How does an antibody grip a surface where lysines and an aspartate lie among loop backbone and small nonpolar patches? Polar groups give up water when they are covered and need partners in return, while nonpolar ones need a close fit. This is the problem posed by a site on YckC, a putative RDD family membrane protein from Planococcus.

The target sequence: MNELTKKRLKAMLIDMAVSSAVSAALEPLVKKKVKTGFVPNVIMPSVVLWGLEAAEIGLAGQTLGQKAMGIKIVTADGGKPTTAQLLKRAMHRDSLSSMSYLKDRKSFEGNGGAVFPHDRYAGTLVKKL

The starting antibody Fv: VH: QVQLVQSGAEVKKPGESVKVSCKASGYTFTDYTMHWVRQAPGQGLEWMGWIYVKDGTTQYNEKFKGRVTITADKSTSTAYMELSSLRSEDTAVYYCARPSYGLRYWGQGTTVTVSS VL: DIQMTQSPSSLSASVGDRVTITCKASQNIDDRLAWYQQKPGKAPKLLISSASTLQSGVPSRFSGSGSGTDFTLTISSLQPEDFATYFCQQYYTLNPTFGQGTKVEIK

The predicted pose of the binder on its target:
Amino acid sequence: MNELTKKRLKAMLIDMAVSSAVSAALEPLVKKKVKTGFVPNVIMPSVVLWGLEAAEIGLAGQTLGQKAMGIKIVTADGGKPTTAQLLKRAMHRDSLSSMSYLKDRKSFEGNGGAVFPHDRYAGTLVKKL
Amino acid sequence: QVQLVQSGAEVKKPGESVKVSCKASGYTFTDYTMHWVRQAPGQGLEWMGWIYVKDGTTQYNEKFKGRVTITADKSTSTAYMELSSLRSEDTAVYYCARPSYGLRYWGQGTTVTVSS
Amino acid sequence: DIQMTQSPSSLSASVGDRVTITCKASQNIDDRLAWYQQKPGKAPKLLISSASTLQSGVPSRFSGSGSGTDFTLTISSLQPEDFATYFCQQYYTLNPTFGQGTKVEIK
């Protein structure tokens, strides 16, 4: 596994930990309004994860995990991705990209780990700072 | 101030290769991508590819796949574009460009003429 | 690849005229669109990024608008130095593409 892929994985783990903490803090409020466990246990964690990623990148240019690992998501011109691009990227990552990695790790990492399948789908790349 | 200075004009025959250089100054060369764009006489702009200098990641226009190679030399802050198996329709001005929310900085252009 | 189609291909205008150039993307590109000006024998110059963000040193008579698939460059009062060719470019995907260009000529 190349260095950039390791940094991307570590950043994702940090971001998942942050997202989990936020979800746990919000769970009591959601459970007061929704009586089933499906919304607070399945839907809300996904919304929190994707929403935090989009908000952090939109406001600060990086997630907390990305900042800690010295990486950044950019478009081909070096600019900031749109909210729509970030959501497309996240949905692909959390569904289809995991399957691609298990099938063929070499294809998934591509040239140096800058462009994963979810990056290609969304029109983004990850650069090392 | 950012400056991109390209190598001089080239005259080539069909079947040969050309390698155009682009020397960058005024910024941290490894922090940005470098794009290559060409323009045939009287025609529009055509994107050829880019390289992210820090890790060597490249992306190419499929039209040129197999014929174009984009590289960079960190020690001299110089990017290169090599186009092989030249044809007369490859006669064009070739530009390097560095993005900053769009392609903000451009080299002066390198004229490549392919004739028999 | 995303195809960018500019209209018109050329136009003739007088100094002081309002000029409008359009650019249509074959699919949604959000606001990831740039406009360039190019004069004969020179490299292109970036005028506008992100569909509407005017670059430093570009006169305020230039403006851009649009999102999604339909974009517009407007020159509110054409000046002698504005006679040039204008290009749009999408950078929504990892394979940026240019429009074919619009030549603005003296009437």

All structures and changes in binding here are computed, and none has been checked by experiment. Antibody residues are marked heavy or light and numbered sequentially along each chain. Each mutant is compared with the parent, the best design so far.

What happens with heavy G102->N, in CDR-H3? Predicted affinity falls. The glycine hydrogen-bonds through its backbone to target D77, and the mutant cannot be placed reliably on the target. Asparagine may crowd this close approach, or disfavor a backbone shape that glycine allows.

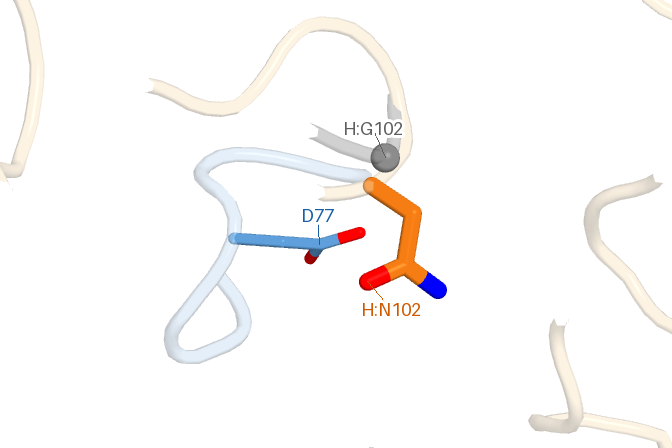
Heavy G102->N beside target D77, with the old side chain in gray, the new one in orange and target residues in blue. The close-ups each come from a single predicted structure, whose polar contacts are dashed; the text counts only contacts that most of the models share.

How do light T93->G and N95->S, in CDR-L3, fare together? The prediction is essentially level, and the parent stays. Light position 93 only grazes target A76 and G123 with either residue, and light position 95 has no lasting contact. Heavy H35 loses its hydrogen bond to the target A76 backbone, with no evident net cost.

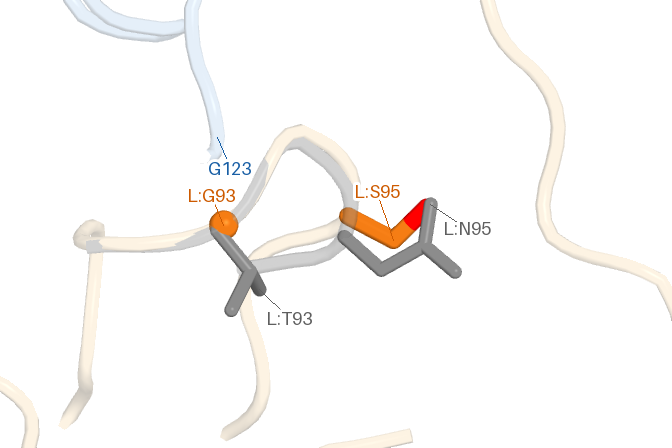
Light T93->G and N95->S, shown with target G123.

What about heavy Y52->H with light D30->G? This mutant comes out far behind in the prediction. In the parent, the tyrosine lies against target K127 and hydrogen-bonds to the K128 backbone, while the aspartate touches and hydrogen-bonds to target T82. The mutant has no dependable bound structure. Disturbing separate patches at once may be the cause, though the blame cannot be divided.

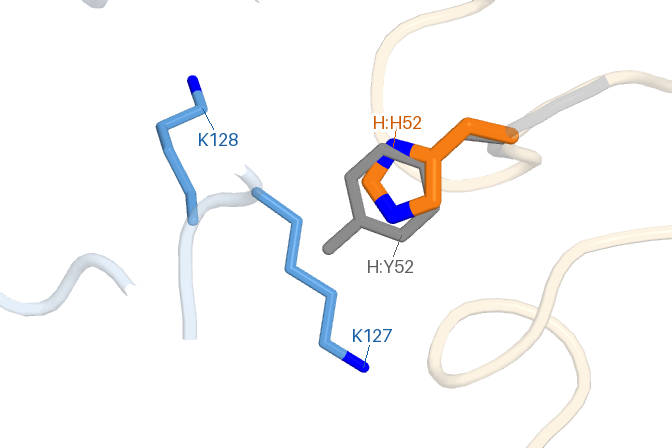
Heavy Y52->H with target K127 and K128.

Does heavy Y101->L change anything? Yes, the predicted effect is negative. The tyrosine rests on target G79, and the leucine mutant's placement is uncertain. Glycine leaves its backbone exposed, and a flat ring plausibly covers that surface better than a branched side chain.

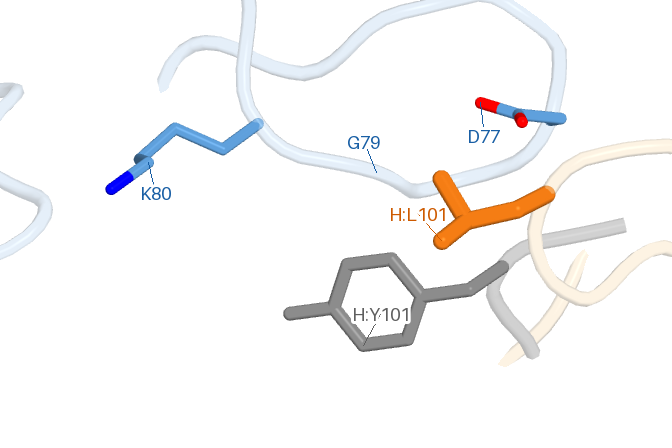
Heavy Y101->L with target D77, G79 and K80.

Where does heavy G102->E lead? Predicted affinity falls steeply. The glycine's backbone bonds to target D77, so glutamate would bring both bulk and a negative charge close to an acid. No reliable complex confirms this, but crowding would fit both replacements here, and repulsion could explain why glutamate costs more than asparagine.

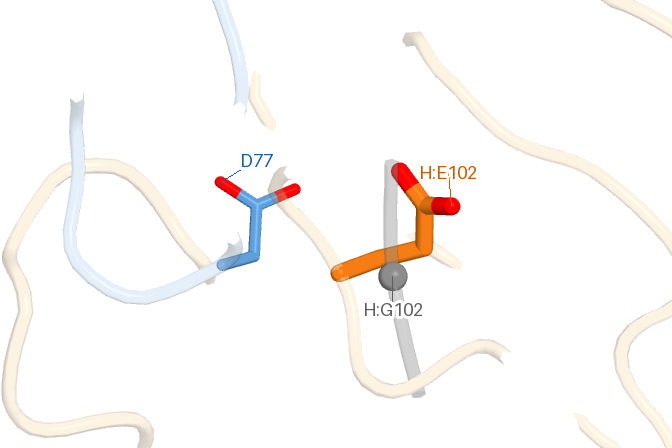
Heavy G102->E near target D77, laid onto the parent's pose.

What follows from pairing heavy S100->R with light Y91->D? The pair comes out behind in the prediction. In the parent, the serine skims target D77 and the tyrosine sits against it; the mutant's contacts are unresolved. Arginine might suit that acid while aspartate might repel it, but their separate effects are unknown.

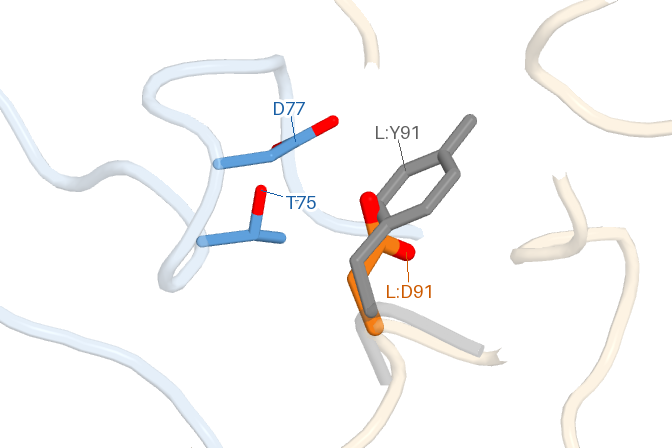
Light Y91->D with target T75 and D77.

How does the design respond to light L94->A? The predicted effect is strongly negative. Leucine nestles against target V115, G123 and T124, and with alanine no convincing bound arrangement emerges. A methyl group probably cannot span that patch. Because this substitution comes alone, it marks light L94 as an important residue.

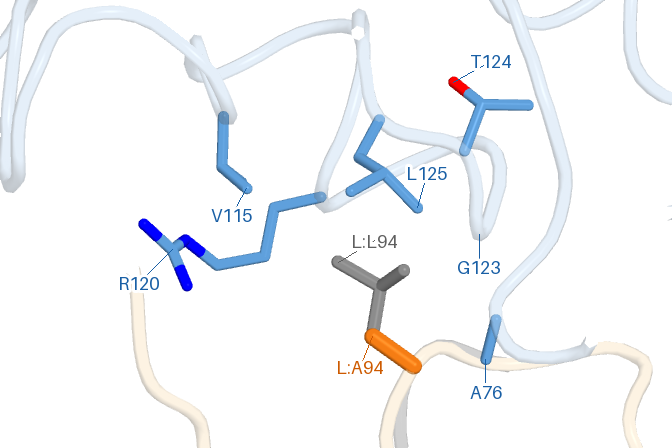
Light L94->A laid onto the parent's pose, with target residues including V115, G123 and T124.

Suppose heavy Y52->R and S100->R come with light R32->L and L94->E: what then? Predicted affinity falls sharply, and the new contacts cannot be read. Besides the positions already met, this alters light R32, which hydrogen-bonds to the target K80 backbone and leans on T82. Burying glutamate in place of light L94 could be costly, but any of the substitutions may contribute.

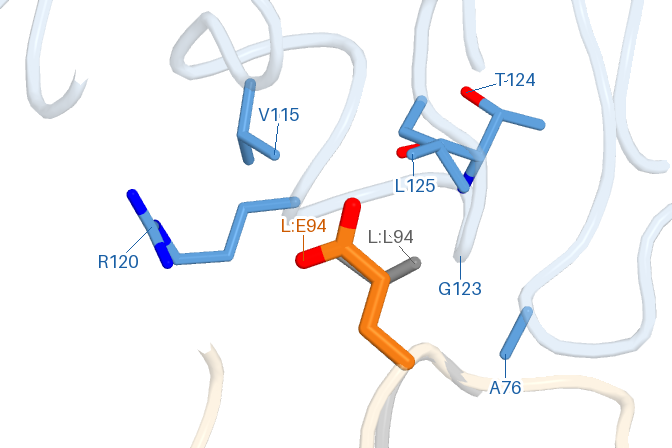
Light L94->E laid onto the parent's pose, with target residues including V115, R120, G123 and T124.

What does heavy T33->I do in CDR-H1? Predicted affinity rises, and this mutant becomes the parent. Threonine only brushes target A76, whereas isoleucine fits against both A76 and L125. Trading a hydroxyl for more hydrocarbon appears to fill space beside these nonpolar residues.

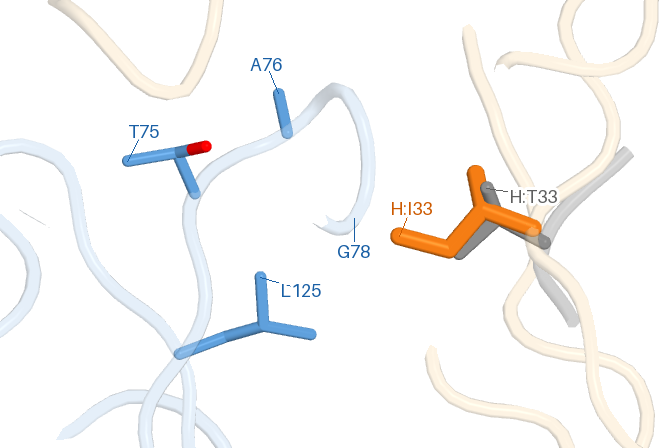
Heavy T33->I with target T75, A76, G78 and L125.

And if the reversal, heavy I33->T, comes with heavy P99->G? The predicted effect is negative. Threonine makes only glancing contact with target A76 and D77, and glycine gives up proline's snug fit against D77. Elsewhere, heavy S100 gains a backbone hydrogen bond with target D77, heavy H35 loses its bond to target A76, and light L94 trades target L125 for A76. Reduced packing is a plausible cause, although the reversal alone could account for a decline.

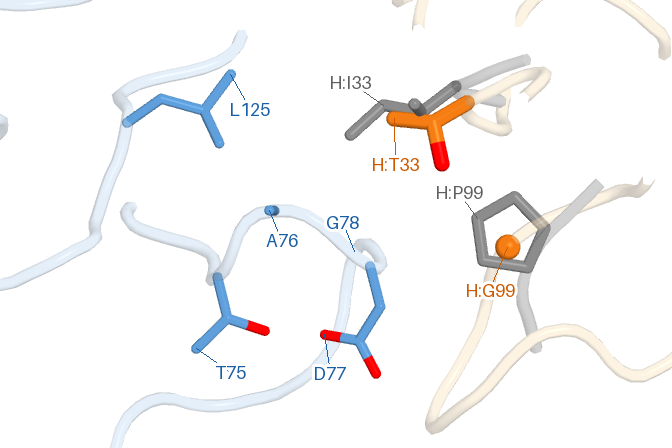
Heavy I33->T and P99->G with target residues including A76, D77 and L125.

What comes of heavy I33->T, Y101->H and G102->N together with light R32->K? The mutant lands far behind in the prediction, without a trustworthy bound structure. The parent's heavy residues here meet target A76, L125, D77 and G79, and its light arginine reaches target K80 and T82. Threonine at heavy 33 and asparagine at heavy 102 have each fared worse already; what the histidine and lysine add is unknown.

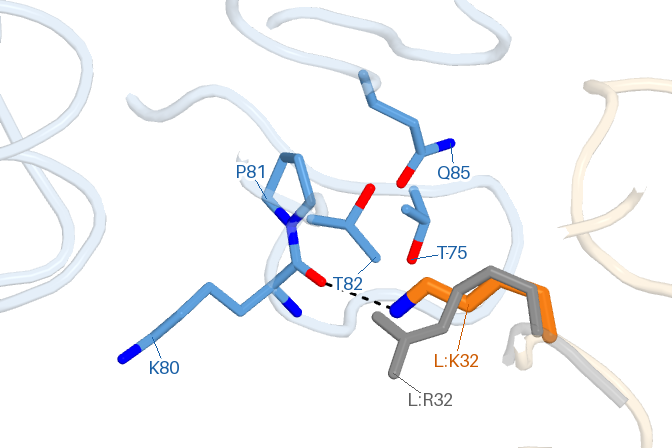
Light R32->K with target residues including K80, P81 and T82.

Which way do light Y91->R and T93->G move the design? They come out ahead in the prediction, and both are carried forward. Where tyrosine simply rests against target D77, arginine forms a salt bridge with it. Glycine, like threonine, hardly reaches target A76 and G123. Charge pairing is an attractive explanation, although the arginine is not tested alone.

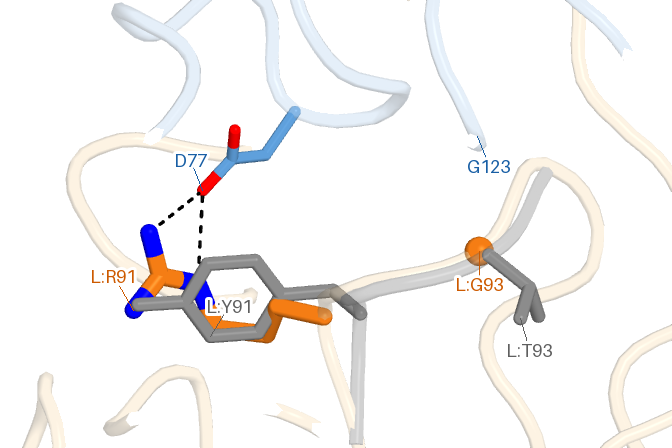
Light Y91->R and T93->G with target D77 and G123.

How about light R91->P with light Y92->F? Predicted affinity falls a long way. Proline still touches target D77 but cannot form the salt bridge. Phenylalanine keeps the packing and backbone hydrogen bond to target Q85, but lacks the hydroxyl to bond with K88. New contacts from heavy D31, I33 and T57 to target K127, L125 and N111, respectively, do not compensate. The lost polar interactions may be responsible, as may proline's constraint on the loop.

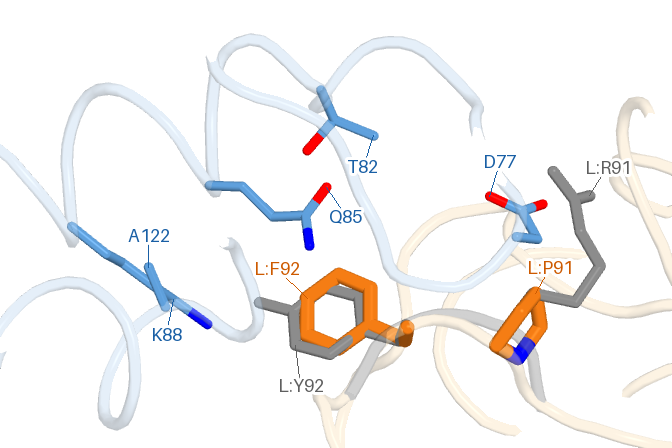
Light R91->P and Y92->F with target residues including D77, Q85 and K88.

What is the effect of heavy T58->I, Q59->M, P99->E and Y101->W? In the prediction it is strongly negative. The parent's heavy T58 backbone and heavy Q59 hydrogen-bond to target N111, while heavy P99 presses on target D77 and heavy Y101 grazes it. The mutant's position on the target is unclear. Glutamate could repel that aspartate, and methionine lacks glutamine's amide, but neither effect is isolated.

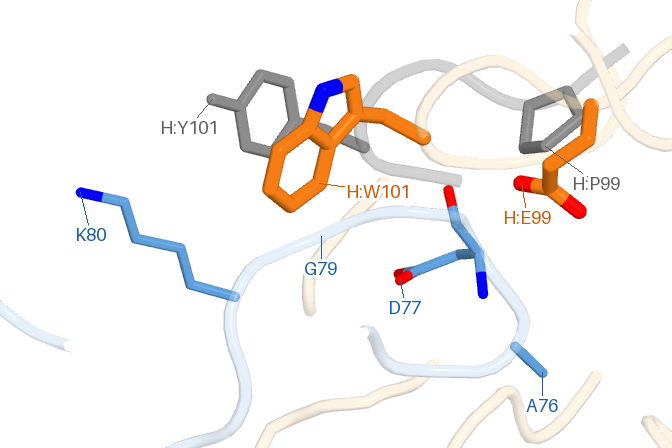
Heavy P99->E and Y101->W with target A76, D77, G79 and K80.

How do heavy Y52->L, V53->P and D55->Q fare alongside light Y92->I? Predicted affinity rises, and all four are kept. Leucine stays against target K127 but loses tyrosine's bond to the K128 backbone. Glutamine, replacing an aspartate that scarcely reaches the target, hydrogen-bonds to the backbone of target V126 and K128. Its amide can donate hydrogen bonds, so it may take over the tyrosine's polar role. Heavy position 53 has no persistent contact before or after.

Light I92 keeps the contacts with target Q85 but not K88, so the K88 bond appears dispensable in this setting. Heavy T57 gains contact with target N111 as heavy Q59 loses its bond there, heavy K54 leaves target L129, and light L94 leaves target V115. The gain belongs to the set as a whole.

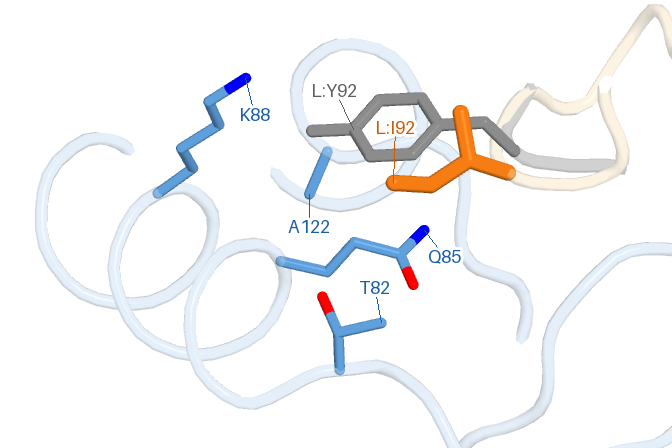
Light Y92->I with target T82, Q85, K88 and A122.

This mutant is the best overall, carrying heavy T33->I, Y52->L, V53->P and D55->Q with light Y91->R, Y92->I and T93->G. Its predicted affinity is far above that of the starting design, and confidence in its modelled interface is moderate.

The final sequence: VH: QVQLVQSGAEVKKPGESVKVSCKASGYTFTDYIMHWVRQAPGQGLEWMGWILPKQGTTQYNEKFKGRVTITADKSTSTAYMELSSLRSEDTAVYYCARPSYGLRYWGQGTTVTVSS VL: DIQMTQSPSSLSASVGDRVTITCKASQNIDDRLAWYQQKPGKAPKLLISSASTLQSGVPSRFSGSGSGTDFTLTISSLQPEDFATYFCQQRIGLNPTFGQGTKVEIK

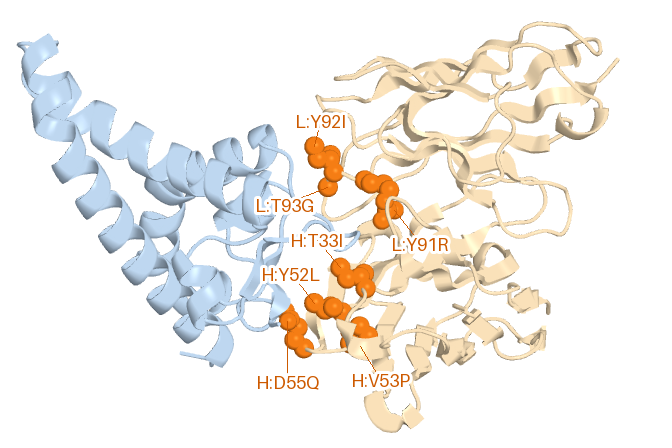
The whole final complex, with the target in pale blue, the antibody in pale orange and side chains that differ from the start as orange spheres.

What, then, does this target want from a binder? The predictions favor substantial nonpolar side chains at the packing sites: heavy I33 and W50 over the target's A76 and L125 patch, heavy L52 along target K127, light I92 against target Q85, and light L94 on target R120, G123 and T124. Around target D77 they favor a design with a positive side chain at light 91, proline at heavy 99, tyrosine at heavy 101 and glycine at heavy 102. Hydrogen-bond donors meet the target's backbone, with heavy H35 at A76, heavy Q55 at V126 and K128, and light R32 at K80, while light D30 bonds to target T82.

The predictions argue most directly against shrinking light L94, adding a side chain at heavy 102, and replacing the heavy Y101 ring with leucine. They also discourage acidic residues beside target D77, since every mutant that places one there falls behind.